The surface covered by this binder was a long, mostly helical stretch of an IclR family transcriptional regulator from Alphaproteobacteria, where hydrophobic patches lay among charged side chains. The binder, an 82-residue miniprotein, set two helices against it. All structures and binding outcomes here were computed predictions, not measurements.

Target sequence: MTVPKARGPQPPRTTRGSKAAGKAAVKATPRDGKSSVQSLAKAFRLLEAIAANDADLTLSELAGAAALDPGTTHRMLNTLVDLGYVARAEGKRFTLTLKVLDLGFRAIGRRDIRTLARPLLRTLVGEVSEAANLGVLDGSDVLYVERIRAGMTRLGVDIRVGTLIPAANSVIGWAILAFLPPADITRILALPSRQRDFHTIGQPADLGKRLAAVRKQGYALGGSLVSNDMIALAAPVLDRDGFPVAAISVAAPSMRMTADELRDRALEPLRKTARLIASGLEASGGTVG

Starting binder: MESLEELNEELREKIDELAELFEEYNEEREAYKSSGKKDPKTQKKLMRVSLKTLRAIFEIFEQMDEIEDKIEEEEEEEEESS

Predicted starting complex, target first:
């Protein structure tokens, strides 16, 4: 289940106008949204107030805890009871129902890796000022499934979502291959690449050495074998069993910095980001009951 | 209107909160499963962290929308001035 993208309220005008040029972005006036958006925020404050206390609370206690007026609190509680998220308990008190857990299992446990990773990669890019990518293994290739650009810079990197790069010839691919079981590495490297835009002229002769170093150090670093003007740093996204379900990378022009400089600047943010994606994927693997 | 730098810093703060929530959610979900799904204390702890995690996720997506809008706005301004 994907998290719905909420659009802010459109600005008021005498004639209708959601004139978002390009991607249809409504030029949002910086105003609070409609009352329904504020109502959703207030409803979550109320639910969290109920959840935060071990003892069930009355209407007036919940109004205080959620910083809401009693009238608003009363209407919201009635609505939450009607929706089945809250039940009335003894003493005019309120308690959460198991529907809250079901919502959590479905909404948190159904996130795909792209949706989960996008904000995490955005934070990484903001910290290191270089483009970040998410890739998954697809046959013997890495499929780029998410990419976040660094600010306004439009350097000539021709990587986009949907790009296939042979895993054996890419830094991001080494970050996946190095953590696979040896039999899987052998099997995958025997598969023909399906990438048609970049010729593979062969696997590096020293691939075994490269993968051993990556496994030992926990990350991959090097020049791009498909673009001579880029340096990349990559880390695996490892599941609970240590299996590399994906990898993330940052890449910078070699004219701007050395590989060591990229590592010094980006390694810890990159590893943190990889761990966060892994933690979120673990949360997404939960099943309702 | 916040600058792109300010918006990115706010996103980082929200991401740090989400990181803590993911770890707590994973722990409480395992405790809930291990209790046989019957202990009211583990139920309520999991409900609490689930609600916080959902809210954090929604706030992050709202922040991402704001950042994407800001990037588009600045790109349009650069195109008009060049």
């Amino acid at each position: 289940m994907t998290v719905p993208k909420a659009r802010g309220p459109q600005p008021p005008r005498t004639t209708r106008g959601s004139k978002a040029a390009g991607k249809a972005a409504v030029k949002a006036t910086p105003r609070d949204g409609k009352s329904s958006v504020q109502s959703l925020a207030k409803a979550f404050r109320l639910l969290e107030a109920i959840a935060a206390n071990d003892a069930d609370l009355t209407l007036s206690e919940l109004a205080g805890a959620a910083a809401l007026d009693p009238g608003t609190t009363h209407r919201m509680l009635n609505t939450l009871v009607d929706l089945g998220y809250v039940a009335r308990a003894e003493g005019k008190r309120f308690t959460l129902t198991l529907k809250v857990l079901d919502l959590g299992f479905r909404a948190i446990g159904r996130r795909d890796i792209r949706t989960l990773a996008r904000p995490l990669l955005r934070t990484l890019v903001g910290e290191v000022s270089e483009a970040a990518n998410l890739g998954v293994l697809d046959g013997s290739d890495v499929l780029y499934v998410e990419r976040i650009r660094a600010g306004m810079t439009r350097l000539g990197v021709d990587i986009r979502v949907g790009t296939l790069i042979p895993a054996a010839n890419s830094v991001i691919g080494w970050a996946i291959l190095a953590f696979l079981p040896p039999a899987d590495i052998t099997r995958i490297l025997a598969l023909p690449s399906r990438q048609r835009d970049f010729h593979t002229i062969g696997q590096p002769a020293d691939l075994g050495k490269r993968l051993a170093a990556v496994r030992k150090q926990g990350y991959a670093l090097g020049g791009s074998l498909v673009s001579n003007d880029m340096i990349a740093l990559a880390a695996p996204v490892l599941d609970r069993d240590g299996f590399p379900v994906a990898a993330i990378s940052v890449a910078a022009p070699s004219m701007r910095m050395t590989a060591d400089e990229l590592r010094d600047r980006a390694l810890e943010p990159l590893r943190k980001t990889a761990r966060l994606i892994a933690s979120g994927l673990e949360a997404s693997g939960g099943t309702v009951g | 209107m916040e600058s792109l730098e300010e918006l990115n810093e706010e996103l980082r703060e929200k991401i740090d909160e989400l990181a803590e929530l993911f770890e707590e959610y994973n722990e409480e979900r395992e405790a809930y499963k291990s209790s046989g799904k019957k202990d009211p204390k583990t139920q309520k702890k999991l409900m609490r962290v689930s609600l916080k995690t959902l809210r954090a996720i929604f706030e992050i997506f709202e922040q991402m929308d704001e950042i994407e809008d800001k990037i588009e706005e600045e790109e349009e301004e650069e195109e008009e001035s060049s």

Each mutant was built on the baseline, meaning the best design up to that point.

E23P/R55L changed both binder helices. In the first, Glu23 had hydrogen-bonded to target Ser279; in the second, Arg55 had rested on target Phe44 and formed a salt bridge with Glu48. Relative to the baseline, the mutant was predicted to bind better, and both mutations were kept. Pro23 only grazed Ser279 and Leu55 had no stable partner, so the new side chains offered no obvious explanation. Elsewhere, binder Arg29 lost a potentially repulsive encounter with target Arg240, which may have helped.

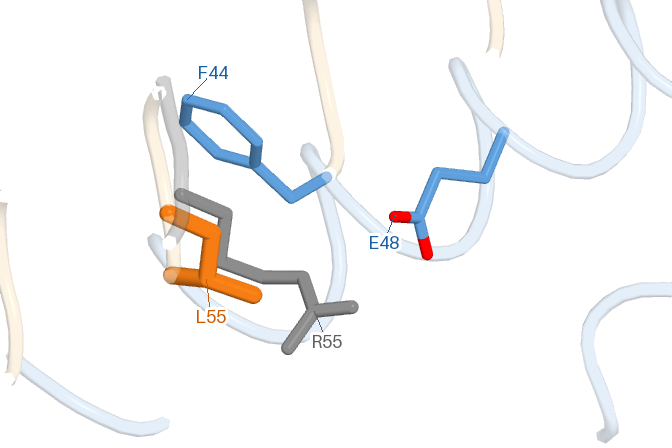
R55L beside target Phe44 and Glu48, with the old side chain gray, the new one orange and target residues blue. Dashes in these pictures mark polar contacts in a single prediction; only those that persist from model to model count as bonds in the text.

I15T/K37M/E68D replaced Ile15, which lay against target Pro119 and Leu120; loop residue Lys37, which brushed Gly289; and Glu68, which paired with Arg118. With these mutations introduced, predicted binding stayed about the same, and the baseline stood. In a shifted pose, Thr15 hydrogen-bonded to target Thr123, Asp68 bridged to both Arg118 and Arg122, and Met37 made no lasting contact. Packing lost by binder Phe22 and Tyr25 may have offset the gains.

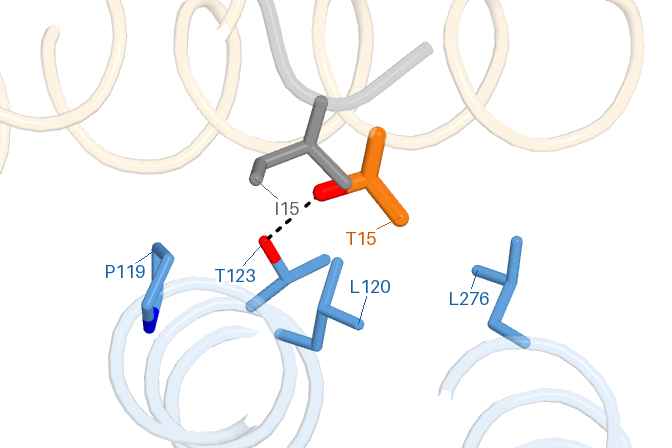
I15T with target Pro119, Leu120 and Thr123.

L18I/F22M altered the first helix, where Leu18 skimmed target Leu276 and Phe22 nestled among Leu116, Leu276, Ser279, Gly280 and Ala283. Under this pair, modelled binding was worse. The binder moved, Ile18 remained marginal, and Met22 held only Ser279 and Gly280. A flexible chain probably filled this patch less well than the broad aromatic ring.

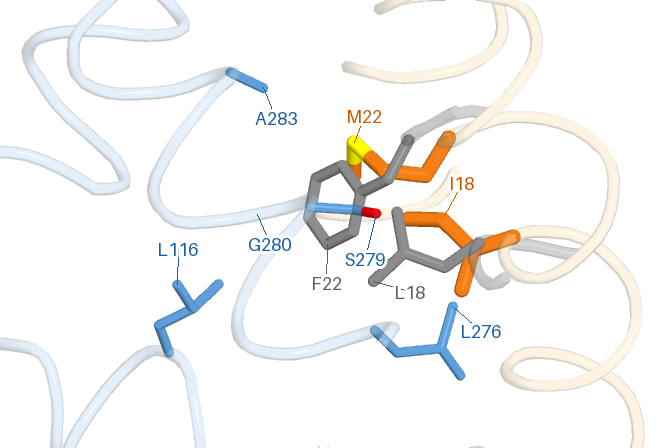
F22M and L18I with target Leu116, Leu276, Ser279, Gly280 and Ala283.

Q43Y/E75K changed opposite ends of the second helix. Gln43 had lightly touched target Leu98 and Leu101, while Glu75 had formed a salt bridge with Arg149. In the prediction, this mutant seemed to bind about as strongly as the baseline, and it was not kept. Tyr43 leaned on Leu98 and hydrogen-bonded to its backbone, but Lys75 lost the salt bridge and the pose shifted, so gains and losses may have cancelled.

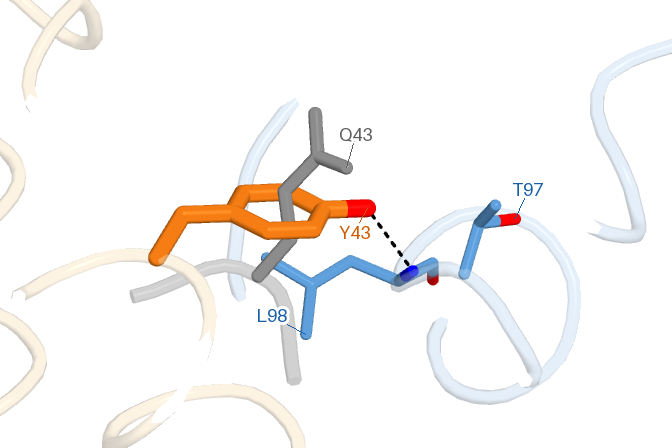
Q43Y with target Thr97 and Leu98.

I57M replaced a residue midway along the second helix that scarcely reached target Ile108 and Arg111. The mutation was predicted to favor complex formation and joined the baseline. Met57 settled against Arg111, suggesting that its longer, unbranched side chain spanned a gap that isoleucine could not. With no accompanying mutation, the credit belonged to this position.

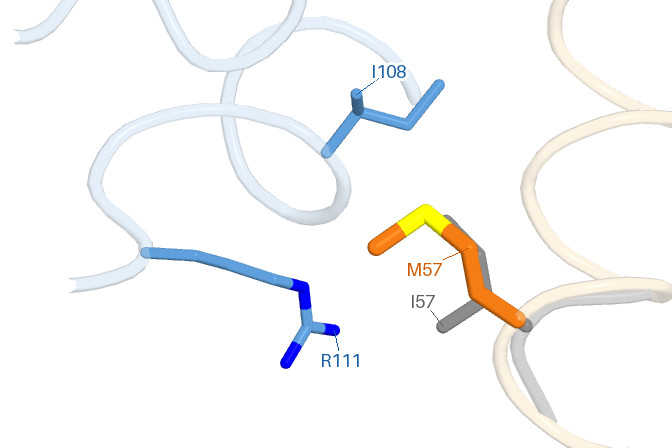
I57M with target Ile108 and Arg111.

N26Q/L54Y changed Asn26, which hydrogen-bonded to the target backbone at Ser279 and Ala283, and Leu54, which touched Ala107. The mutant showed essentially unchanged binding in the model and was set aside. Tyr54 spread over target Gly104, Phe105, Ile108 and Thr287, but the binder shifted and Gln26 bonded only to Ser279. The extra aromatic packing may have compensated for losing asparagine's close fit to the backbone.

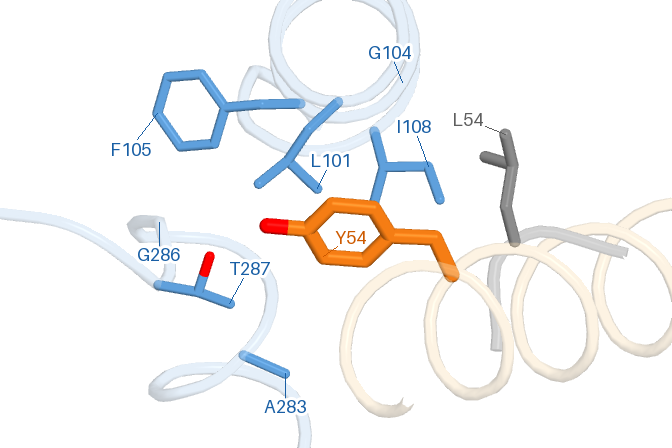
L54Y with target Gly104, Phe105, Ile108 and Thr287.

In R12I/R48G/F61Y, the outgoing Arg12 had touched target Thr123, Arg48 had covered Ala51 and Ala52 and bonded to the latter's backbone, and Phe61 had rested on Arg111 and Thr115. Compared with the baseline, the mutant was expected to bind worse. Ile12 retained Thr123, and Tyr61 hydrogen-bonded to the Thr115 backbone and reached Pro119, but Gly48 hardly met Ala51. Glycine was a plausible culprit, since it removes the side chain and tends to destabilize helices, though it was not tested alone.

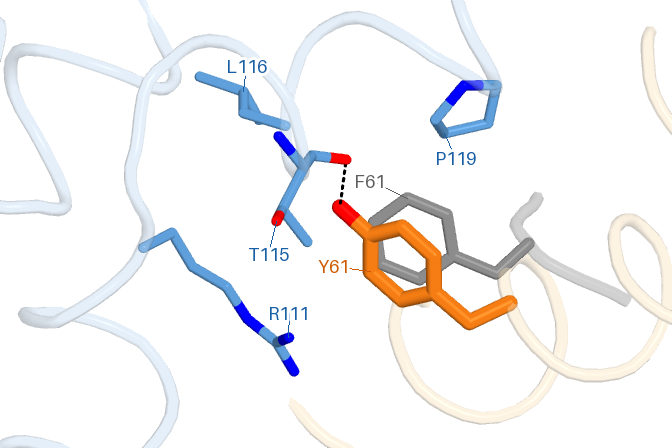
F61Y with target Arg111, Thr115 and Pro119.

L4M/R29E/E74R included two charge reversals. Leu4 had no regular partner, Arg29 had hydrogen-bonded to the target backbone at Glu282 and Ala283, and Glu74 had grazed Met152. Once these mutations were introduced, predicted binding weakened drastically. The binder could not be placed reliably, leaving no new contacts to inspect. One possible cause was Glu29, whose side chain could not donate arginine's hydrogen bonds and would bring negative charge near target Glu282.

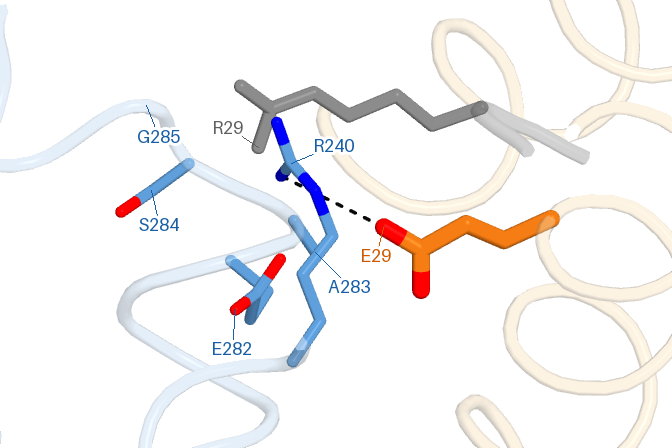
R29E with target Arg240, Glu282 and Ala283.

R12K/L55R/F61E replaced Arg12 on target Thr123, Leu55 (by now against Phe44 and Glu48), and Phe61 on Arg111 and Thr115. Under these mutations, computed binding was better, and all three were carried forward. Lys12 added a salt bridge to target Glu127 despite sitting near the like-charged Lys272, Arg55 recovered its bridge to Glu48, and Glu61 had no consistent contact. The charge pairs may have helped, although arginine at position 55 had now been both removed and restored in improved mutants.

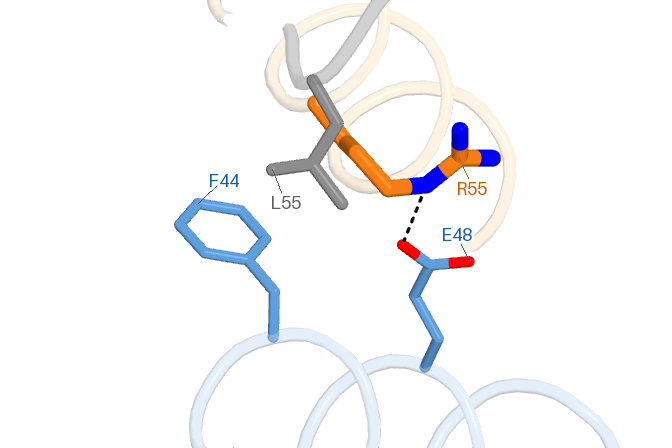
L55R with target Phe44 and Glu48.

K12N/E78I exchanged Lys12, the partner of target Thr123 and Glu127, and Glu78, which lay against Met152. This mutant appeared in the model to bind less strongly than the baseline. Asn12 merely brushed target Arg122, Ile78 found no steady partner, and a change of pose pulled binder Leu11 and Ile15 off their contacts. Short, neutral asparagine perhaps failed to anchor that end of the helix.

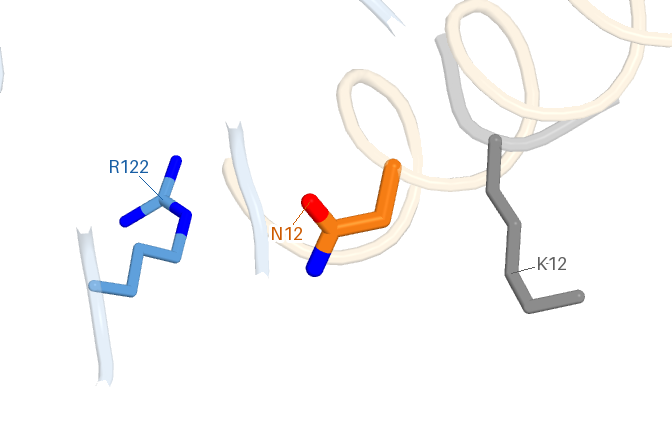
K12N near target Arg122, with the old binder laid onto the new pose.

L51I/F58W varied two hydrophobic residues: Leu51, seated on target Phe44, Leu47 and Val100, and Phe58, on Leu40. The pair was predicted to leave complex formation about the same, so the baseline stayed. Ile51 retained its predecessor's partners and added target Glu48 and Leu96, while Trp58 moved to Phe44. Both sites apparently tolerated a swap within the same chemical family.

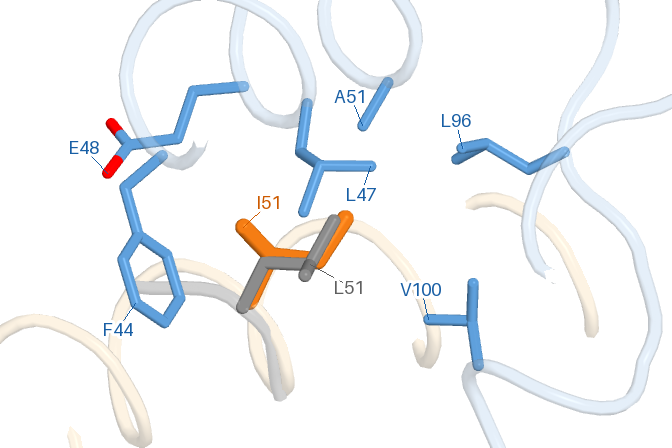
L51I with target Phe44, Leu47, Glu48, Leu96 and Val100.

L51F/K52M/E66D revisited Leu51 in that hydrophobic patch, along with Lys52, which skimmed target Glu48, and Glu66, which had no stable contact. The mutant showed poorer predicted binding. Phe51 touched only target Ala51, Met52 and Asp66 engaged nothing consistently, and the displaced binder lost Tyr32's packing against target Leu101 and Phe105. The ring was probably too bulky for a site that accepted leucine and isoleucine.

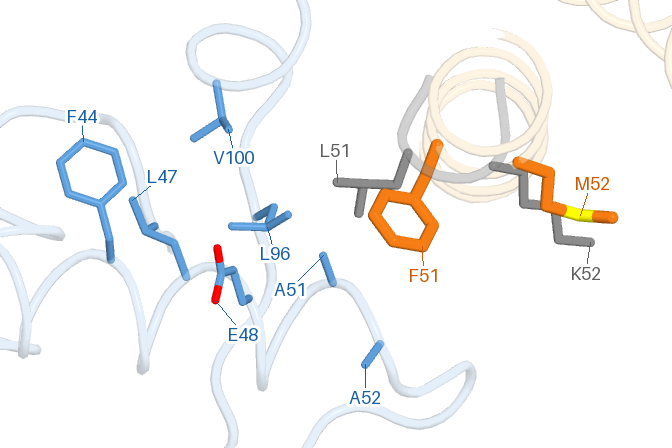
L51F and K52M with target Phe44, Leu47, Glu48, Ala51 and Val100.

M47Q/F58W/E68D changed Met47, which sat among target Leu96, Leu98, Val100 and Leu101, as well as Phe58 on Leu40 and Glu68 opposite Arg118. Relative to the baseline, it was predicted to bind about the same and was not adopted. Gln47 kept most of the packing and hydrogen-bonded to the backbone of target Thr97, perhaps repaying the cost of a polar group in greasy surroundings. Trp58 and Asp68 kept the existing partners.

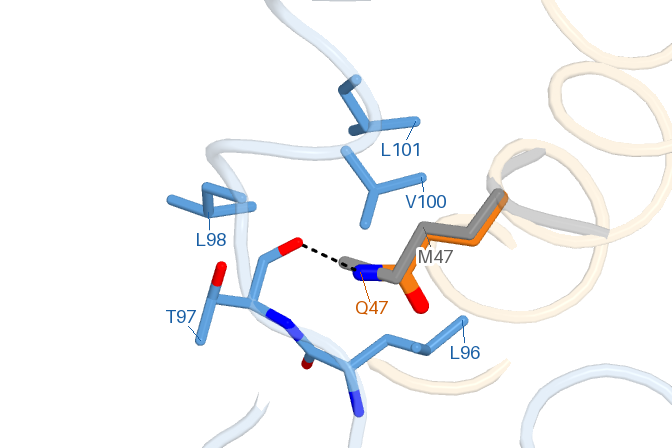
M47Q with target Leu96, Thr97, Leu98, Val100 and Leu101.

I15T/E68D returned to Ile15, against target Pro119 and Leu120, and Glu68, paired with Arg118. With this pair introduced, predicted binding improved, and both mutations were kept. Thr15 held on to Leu120 and hydrogen-bonded to target Thr123, while Asp68 preserved the salt bridge. The new hydrogen bond may have contributed, but the same pair had brought no gain alongside K37M on an earlier baseline, so its value seemed to depend on context.

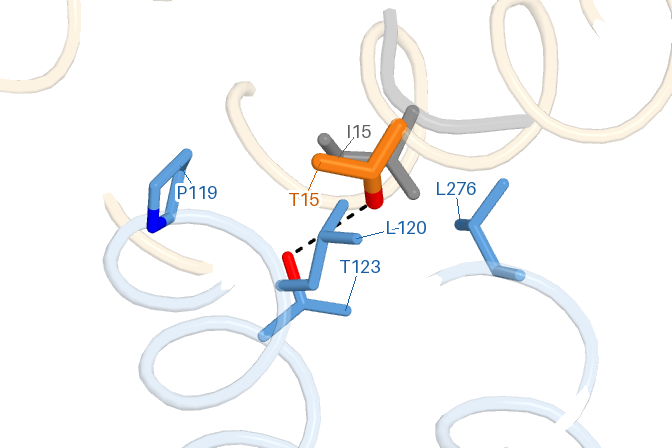
I15T with target Pro119, Leu120, Thr123 and Leu276.

That mutant was the best design overall, differing from the start by R12K/I15T/E23P/I57M/F61E/E68D. It had a confidently modelled interface and was predicted to bind far better than the starting binder.

Final binder: MESLEELNEELKEKTDELAELFPEYNEEREAYKSSGKKDPKTQKKLMRVSLKTLRAMFEIEEQMDEIDDKIEEEEEEEEESS

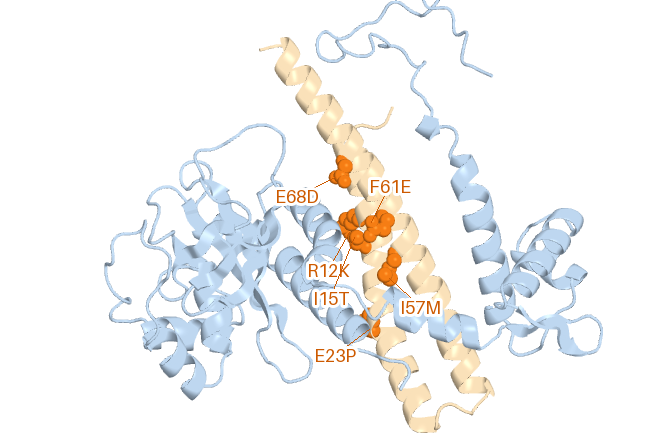
The final complex, with the target pale blue, the binder pale orange and side chains that differ from the start as orange spheres.

Against this target, the predictions favored a well-fitted hydrophobic center. That meant an aromatic ring at binder position 22 against target Leu116 and Leu276, an aliphatic residue at 51 against Phe44, Leu47 and Val100, and methionine at 57 reaching Arg111. Position 47 tolerated glutamine, and position 58 tryptophan.

Around that center, they favored polar side chains with matching partners. Binder Asn26, Arg29 and Arg48 hydrogen-bonded to the target backbone, and Thr15 to target Thr123. Binder Lys12, Glu61 and Asp68 paired with target Glu127, Arg111 and Arg118, respectively, in the final model.

The predictions argued against methionine at 22, phenylalanine at 51, glycine at 48, a neutral residue at 12 and, most sharply, the combination that put glutamate at 29. Each of those came with other mutations, so the blame remained an inference.